This site poses a problem of mixed chemistry. The start of the target chain and a nearby helix present nonpolar side chains among charged and polar groups. A binder has to cover the greasy parts while compensating any polar group it cuts off from water.

The target is a transcriptional regulator HTH-type FeoC domain-containing protein from Pararhodospirillum, possibly just one domain of it: MILQRLKTTLRTRREASLGDLSREMEAAPEAVETMLDHWIARGQVEKRAPACSKSGCSCGKKTDGALYVWTGT

The starting design is an 88-residue minibinder: NYSEEVVDRIVKEVERRVKPFVEEFLKYFGEDAEEFLKIIPKFIERVVVKVLKENGLPLDKELIDRASRRVRRRIYKRNNKKLRKFFN

The two are predicted to dock like this:
């Protein structure tokens, strides 16, 4: 179940990028963003700047999009 | 501006992509159901925009709105048994 699985995954990992979540859920990034926006509005998730390797590291930076952090209990 | 055939093709593809999300959402009604009814139209719109881009079509507001409304109607009709408590 995509909705419950996404919530559990983020709670367990505490933080994950949009790309990681999209791949794990096998869902379009648009669907994942929409679900995350819901939890952000409730104060359960926080959106942060993309977690790209700082300078000089181009190894698979797969620009995974924004980082989402679970801030609820 | 756009033929019904083009709009229908876009609507069908968007519906295909949106359907699994809506079906999962309908299984997990709970305290979040009211908020998810607010975000489903946004999700549909995002998918409409993506499909339009993939087909090389302009991101025309009227086309986006028209396709989004048709997708919502088709999804709600197909799932109305579970959605009735939100529309009744």
């Amino acid at each position: 179940m995509i909705l419950q699985r996404l919530k559990t995954t983020l709670r367990t990992r505490r933080e994950a990028s949009l790309g990681d979540l999209s791949r794990e859920m096998e869902a379009a990034p648009e669907a994942v963003e929409t679900m995350l926006d819901h939890w952000i509005a409730r104060g359960q998730v926080e959106k942060r700047a993309p977690a790209c390797s700082k300078s000089g590291c181009s190894c698979g930076k797969k620009t995974d999009g924004a980082l989402y952090v679970w801030t609820g209990t | 501006n756009y033929s019904e055939e083009v709009v229908d093709r876009i609507v069908k593809e968007v519906e295909r992509r949106v359907k699994p999300f809506v079906e999962e959402f309908l299984k997990y009604f709970g305290e979040d159901a009211e908020e998810f009814l607010k975000i489903i139209p946004k999700f549909i719109e995002r998918v409409v925009v993506k499909v339009l881009k993939e087909n090389g079509l302009p991101l025309d507001k009227e086309l986006i709105d028209r396709a989004s409304r048709r997708v919502r109607r088709r999804i709600y009709k197909r799932n109305n048994k579970k959605l009735r408590k939100f529309f009744n």

All structures and binding outcomes here are computed by a structure prediction model, and none is measured. Each design makes replacements in the running best binder. At first that is the starting design, which the model cannot place on the target with confidence.

## Design 1: E24V/F43I

Against the running best, E24V/F43I likely loses on binding. It puts branched, nonpolar side chains in place of an acid in the binder's first helix and an aromatic ring in its second. Neither version docks reliably, so contacts cannot explain the loss.

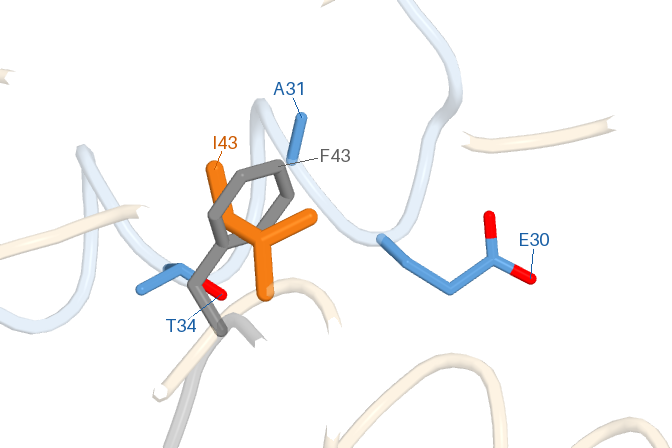
F43I near target E30, A31 and T34, with the old side chain gray, the new one orange and target residues blue, as in all the close-ups. Dashes in these pictures mark polar contacts in a single prediction; the text goes by what most predictions agree on, which may be fewer bonds.

## Design 2: E24F/I39M/F43Q

Relative to the running best, E24F/I39M/F43Q is predicted to weaken the interaction. The first helix gains a ring, while the second gains a flexible methionine and swaps a ring for an amide. Both designs so far remove binder F43, but with other replacements present and placement uncertain, we cannot single it out.

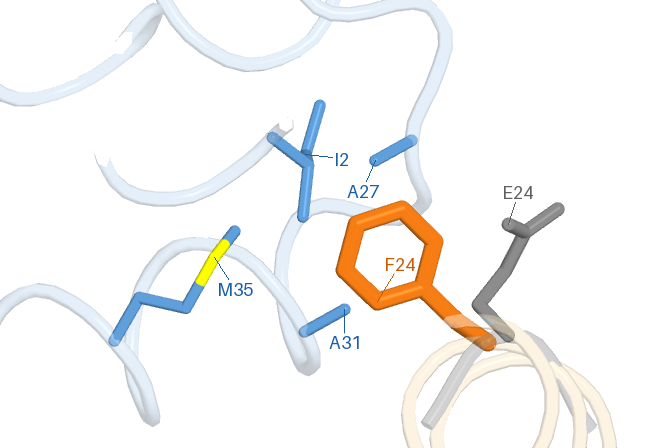
E24F near target I2, A27, A31 and M35, with the old binder laid onto the new pose.

## Design 3: E24Y

Let's talk about E24Y. It leaves predicted binding about the same. Exchanging this first-helix acid for a large aromatic side chain does not settle the binder on the target.

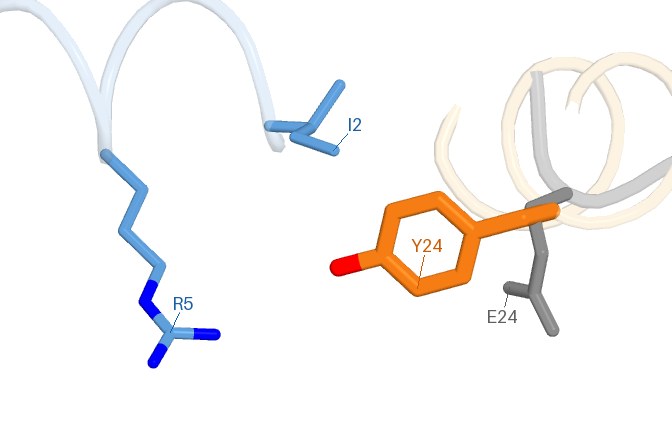
E24Y near target I2 and R5, with the old binder laid onto the new pose.

## Design 4: E31Y/F36H/R46D

Against the running best, E31Y/F36H/R46D likely loses on binding. The binder's loop gains a tyrosine, and its second helix takes a more polar ring and a charge reversal. There are still no trustworthy contacts to say which matters.

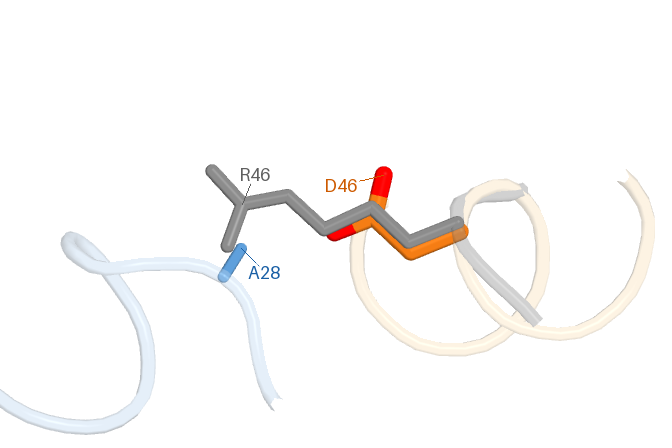
R46D near target A28, with the old binder laid onto the new pose.

## Design 5: F21Q/D32A/I39M

Relative to the running best, F21Q/D32A/I39M makes the modelled interaction neither stronger nor weaker. It removes a first-helix ring and a loop charge, and makes a second-helix side chain more flexible. A tie between two poorly placed binders says little about what these positions tolerate in a formed interface.

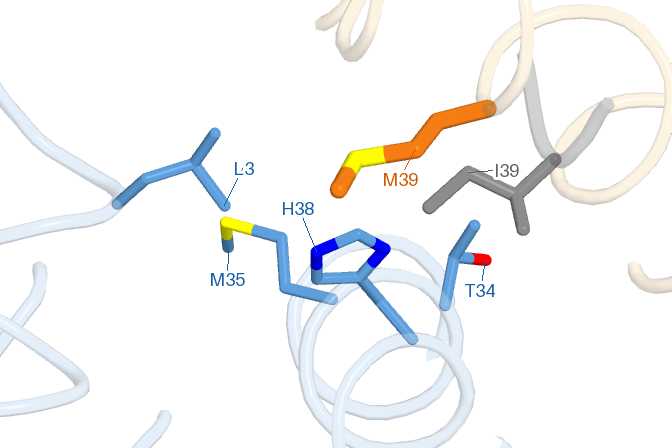
I39M near target L3, T34, M35 and H38.

## Design 6: Y28R

Consider Y28R. It makes no appreciable difference to predicted binding. A long, positive side chain near the end of the binder's first helix leaves the docking as uncertain as tyrosine does.

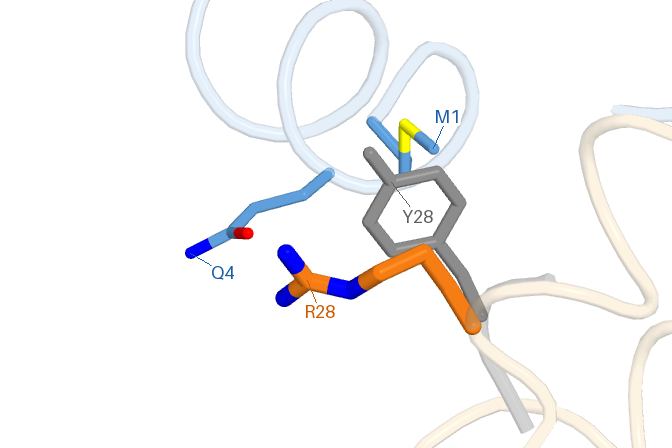
Y28R near target M1 and Q4, with the old binder laid onto the new pose.

## Design 7: E24L

Against the running best, E24L likely ties on binding. Leucine suits a helix and offers nonpolar surface, but like tyrosine at this position, it yields no dependable binding mode. The starting design remains the running best.

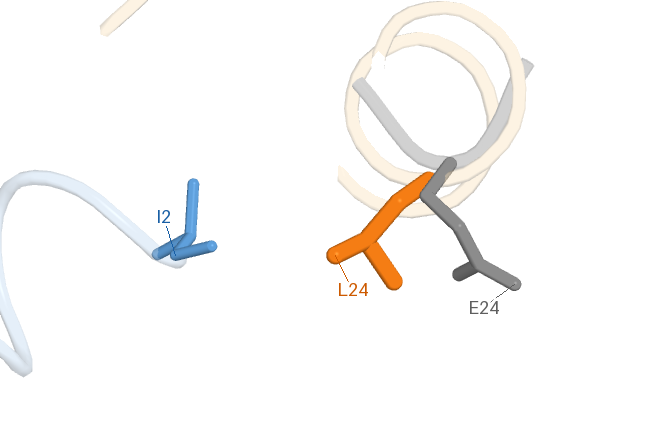
E24L near target I2, with the old binder laid onto the new pose.

## Design 8: Y28D

Relative to the running best, Y28D is predicted to strengthen the interaction. A defined interface now appears, with binder D28 resting against target M1 and hydrogen bonding to its backbone.

The target's first helix begins just after M1, and the opening turn of a helix has backbone NH groups that lack partners. A short carboxylate suits such a spot, which may explain why aspartate helps where arginine does not. Y28D is carried forward.

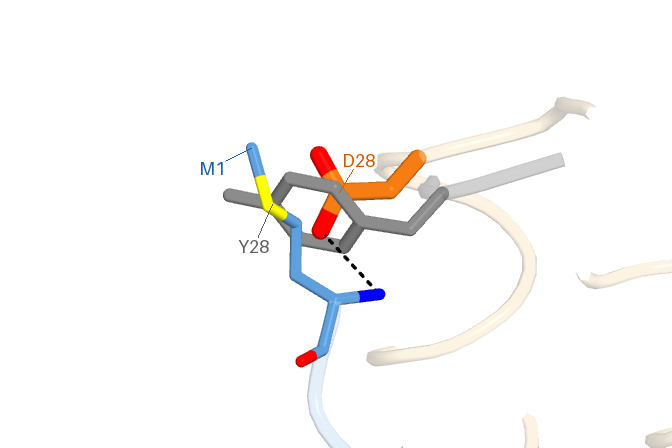
Y28D near target M1, with the old binder laid onto the new pose.

## Design 9: E24N/R46E

Let's talk about E24N/R46E. It badly hurts predicted binding. In the running best, binder E24 touches target I2. Binder R46 lies along target E30 and E33, forms salt bridges with E33 and D37, and hydrogen bonds to T34.

After the replacements, the model can no longer place the binder reliably. A glutamate facing three target acids is a plausible cause, although E24N may contribute.

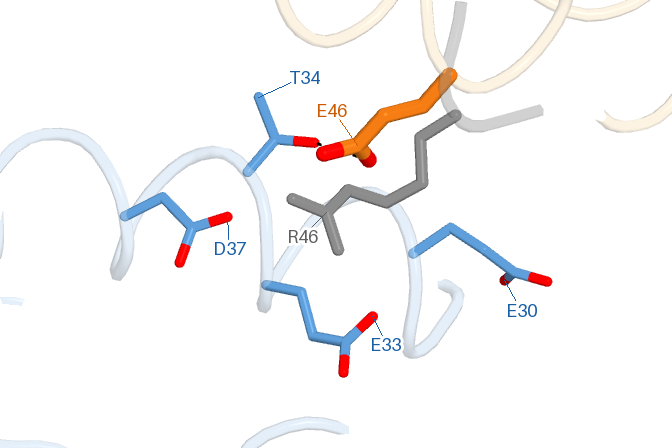
R46E near target E30, E33, T34 and D37.

## Design 10: D32L/R46H/K50N

Against the running best, D32L/R46H/K50N likely loses on binding by a wide margin. Beforehand, binder D32 touches target L3 from the loop, K50 forms a salt bridge with target E30, and R46 engages the same acidic patch. Afterward, no placement is dependable.

Histidine and asparagine are shorter than the residues they replace and carry little or no charge. Losing two positive partners for the target's acids could explain the result, but D32L is not tested separately.

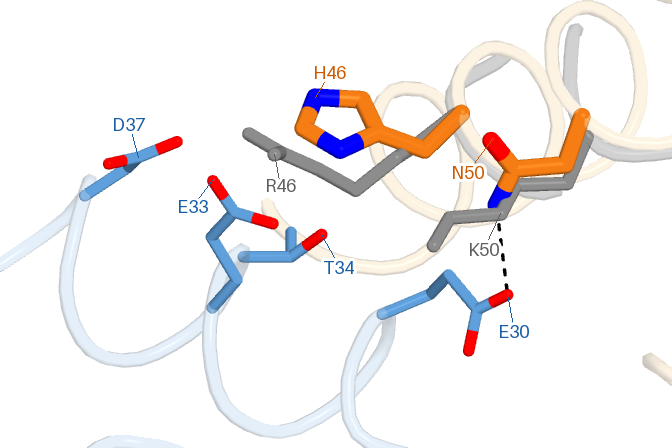
R46H/K50N near target E30, E33, T34 and D37.

## Design 11: D28G/D32M

Relative to the running best, D28G/D32M is expected to weaken the interaction. Binder D28's hold on target M1 and D32's contact with target L3 give way to uncertain docking. Glycine has no side chain to offer the target backbone, so the loss fits the lesson of Y28D, though methionine in the loop may share responsibility.

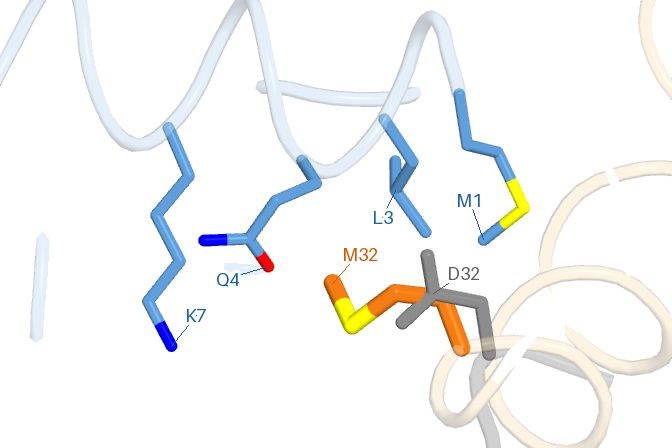
D32M near target M1, L3, Q4 and K7.

## Design 12: F21Y

Now take F21Y. It leaves predicted binding essentially unchanged. In the binder's first helix, F21 touches target I2, A31 and M35. Tyrosine keeps I2 and A31, trades M35 for A27, and adds a hydrogen bond to the backbone of target A28.

The binder also shifts. Its I39 leaves target L3 and M35, which binder F25 and F36 respectively pick up, and binder K42 pairs with target D37. Gains and losses seem to balance, and the replacement is not kept.

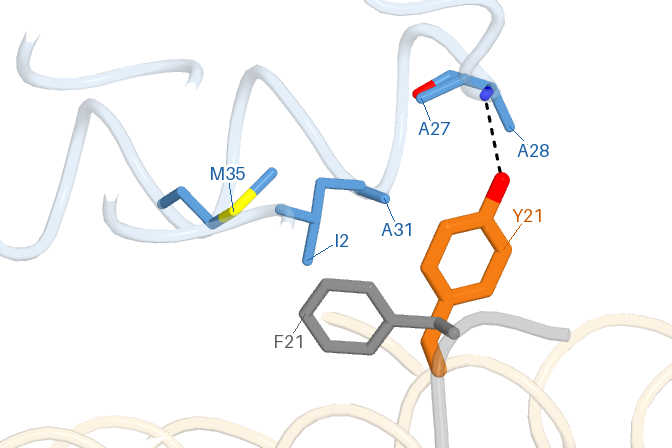
F21Y near target I2, A27, A28, A31 and M35.

## Design 13: E24D/I39F/V47H

Against the running best, E24D/I39F/V47H likely wins on binding. Where binder E24 touches target I2, the shorter D24 hydrogen bonds to the backbone of target M1. In the second helix, F39 retains isoleucine's contacts with target T34, M35 and H38 but gives up L3. Binder H47 keeps valine's contact with target E30 and also reaches A31.

Meanwhile, binder D28 gains hydrogen bonds to the backbone of target I2 and L3 and nestles against L3. This closer grip may outweigh the losses, which include binder K50's salt bridge with target E30 and binder E35's contact with target H38. No one replacement can take the credit, and all three are carried forward.

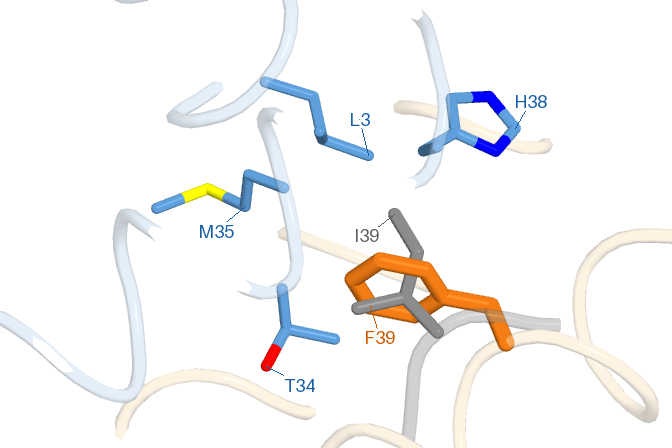
I39F near target L3, T34, M35 and H38.

## Design 14: F21Y/A33E

Relative to the running best, F21Y/A33E makes the modelled interaction stronger. Binder Y21 preserves phenylalanine's contacts with target I2, A27 and A31, and again hydrogen bonds to the backbone of target A28. Position 33, in the binder's second helix, has no lasting target contact before or after. Binder E35 loses a salt bridge with target R42.

F21Y alone tied in an earlier background. Its hydroxyl may pay off now that the ring keeps its neighbors, or A33E may act indirectly. Both are kept.

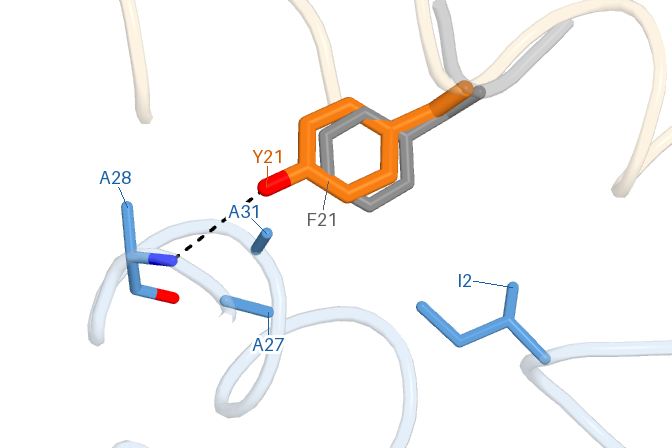
F21Y near target I2, A27, A28 and A31.

## Design 15: D28E/F43P/R46L

Let's talk about D28E/F43P/R46L. It sharply reduces predicted binding. In the running best, binder D28 hydrogen bonds to the backbone of target I2, L3 and Q4, F43 covers target A31 and T34, and R46 pairs with target E33 and D37. The variant has no reliable position on the target.

Each replacement carries a risk. Glutamate may be too long for the backbone site, proline tends to disrupt a helix, and leucine cannot form salt bridges. Their effects cannot be separated here.

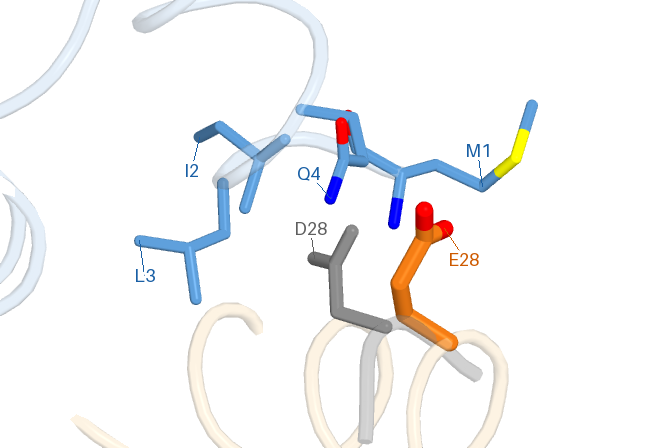
D28E near target M1, I2, L3 and Q4, with the variant laid onto the earlier design's pose.

## Design 16: F39M/V49I

Against the running best, F39M/V49I likely loses heavily on binding. Binder F39 lies against target T34, M35 and H38, whereas methionine touches D37 and H38. Position 49, also in the binder's second helix, makes no consistent target contact with either side chain.

The binder moves, and its D28 loses the hydrogen bonds to target I2 and L3, while its K27 leaves target M1. New contacts, including a salt bridge from binder D32 to target K7, apparently fail to compensate. The rigid ring may help hold the arrangement together, though an indirect effect of V49I remains possible.

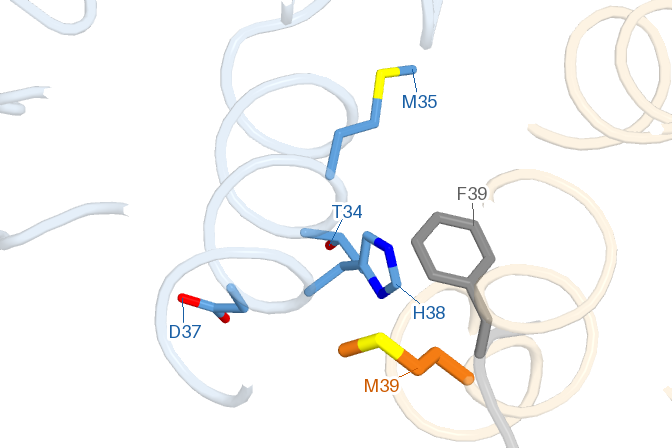
F39M near target T34, M35, D37 and H38.

## Design 17: D24S/G30R

Relative to the running best, D24S/G30R is predicted to strengthen the interaction. By this stage, binder D24 only touches target I2. Serine keeps that contact and adds a hydrogen bond to I2's backbone. Binder position 30, in the loop, stays clear of lasting target contact, while binder E35 regains its salt bridge with target R42.

A small hydroxyl may fit here without crowding a second negative charge beside binder D28. Replacing glycine could also reshape the loop, so the gain belongs to the pair, and both are kept.

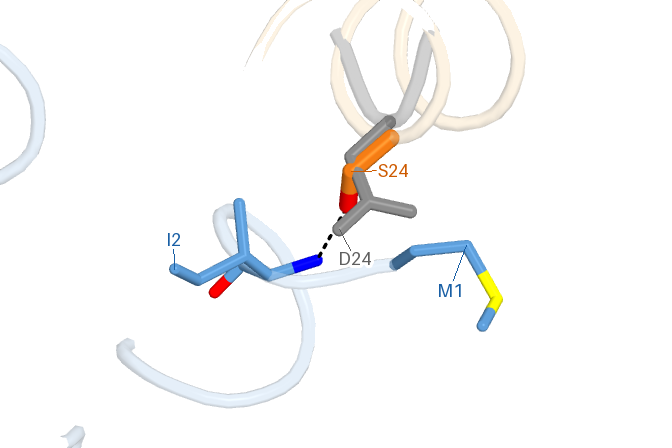
D24S near target M1 and I2.

## What this target wants

Design 17 is the best overall. It has a confidently modelled interface and far better predicted binding than the starting design, from which it differs by F21Y/E24S/Y28D/G30R/A33E/I39F/V47H.

Its sequence is: NYSEEVVDRIVKEVERRVKPYVESFLKDFREDEEEFLKFIPKFIERHVVKVLKENGLPLDKELIDRASRRVRRRIYKRNNKKLRKFFN

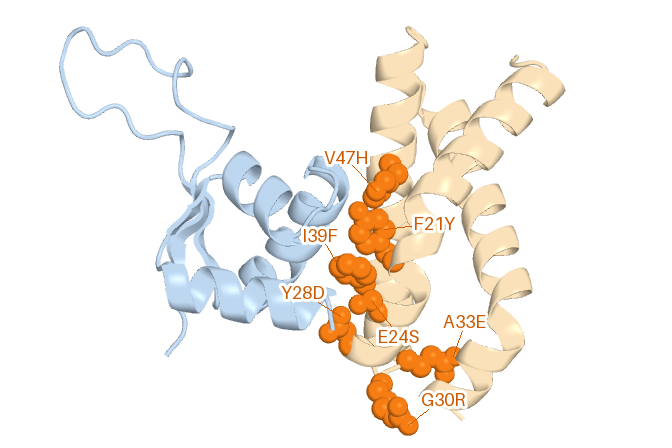
The final complex, with the target pale blue, the binder pale orange and side chains that differ from the start as orange spheres.

The predictions favor, first, short polar side chains facing the start of the target chain. Aspartate at binder position 28 hydrogen bonds to the backbone of target M1 through Q4, and it is the only replacement that improves predicted binding on its own. Serine at binder position 24 adds a bond to target I2, whereas large nonpolar or aromatic residues there bring no gain in the starting design.

Second, they favor aromatic rings over the target's nonpolar surface. Binder Y21 covers target I2, A27 and A31, with its hydroxyl available to the A28 backbone. Binder F25 and F29 meet target I2, L3, M35 and H38, while binder F39, F43 and H47 line the target helix between E30 and H38.

Third, they favor complementary charges. In the final model, binder R46 pairs with target D37 and lies beside E30 and E33, binder R17 pairs with target E30, and binder K50 sits against that same acid. Binder E35 pairs with target R42.

The predictions argue against removing or lengthening binder D28, giving up the rings at binder positions 39 and 43, or making binder position 46 neutral or acidic. These warnings all come from combined replacements, so each is an inference about a position rather than an isolated effect.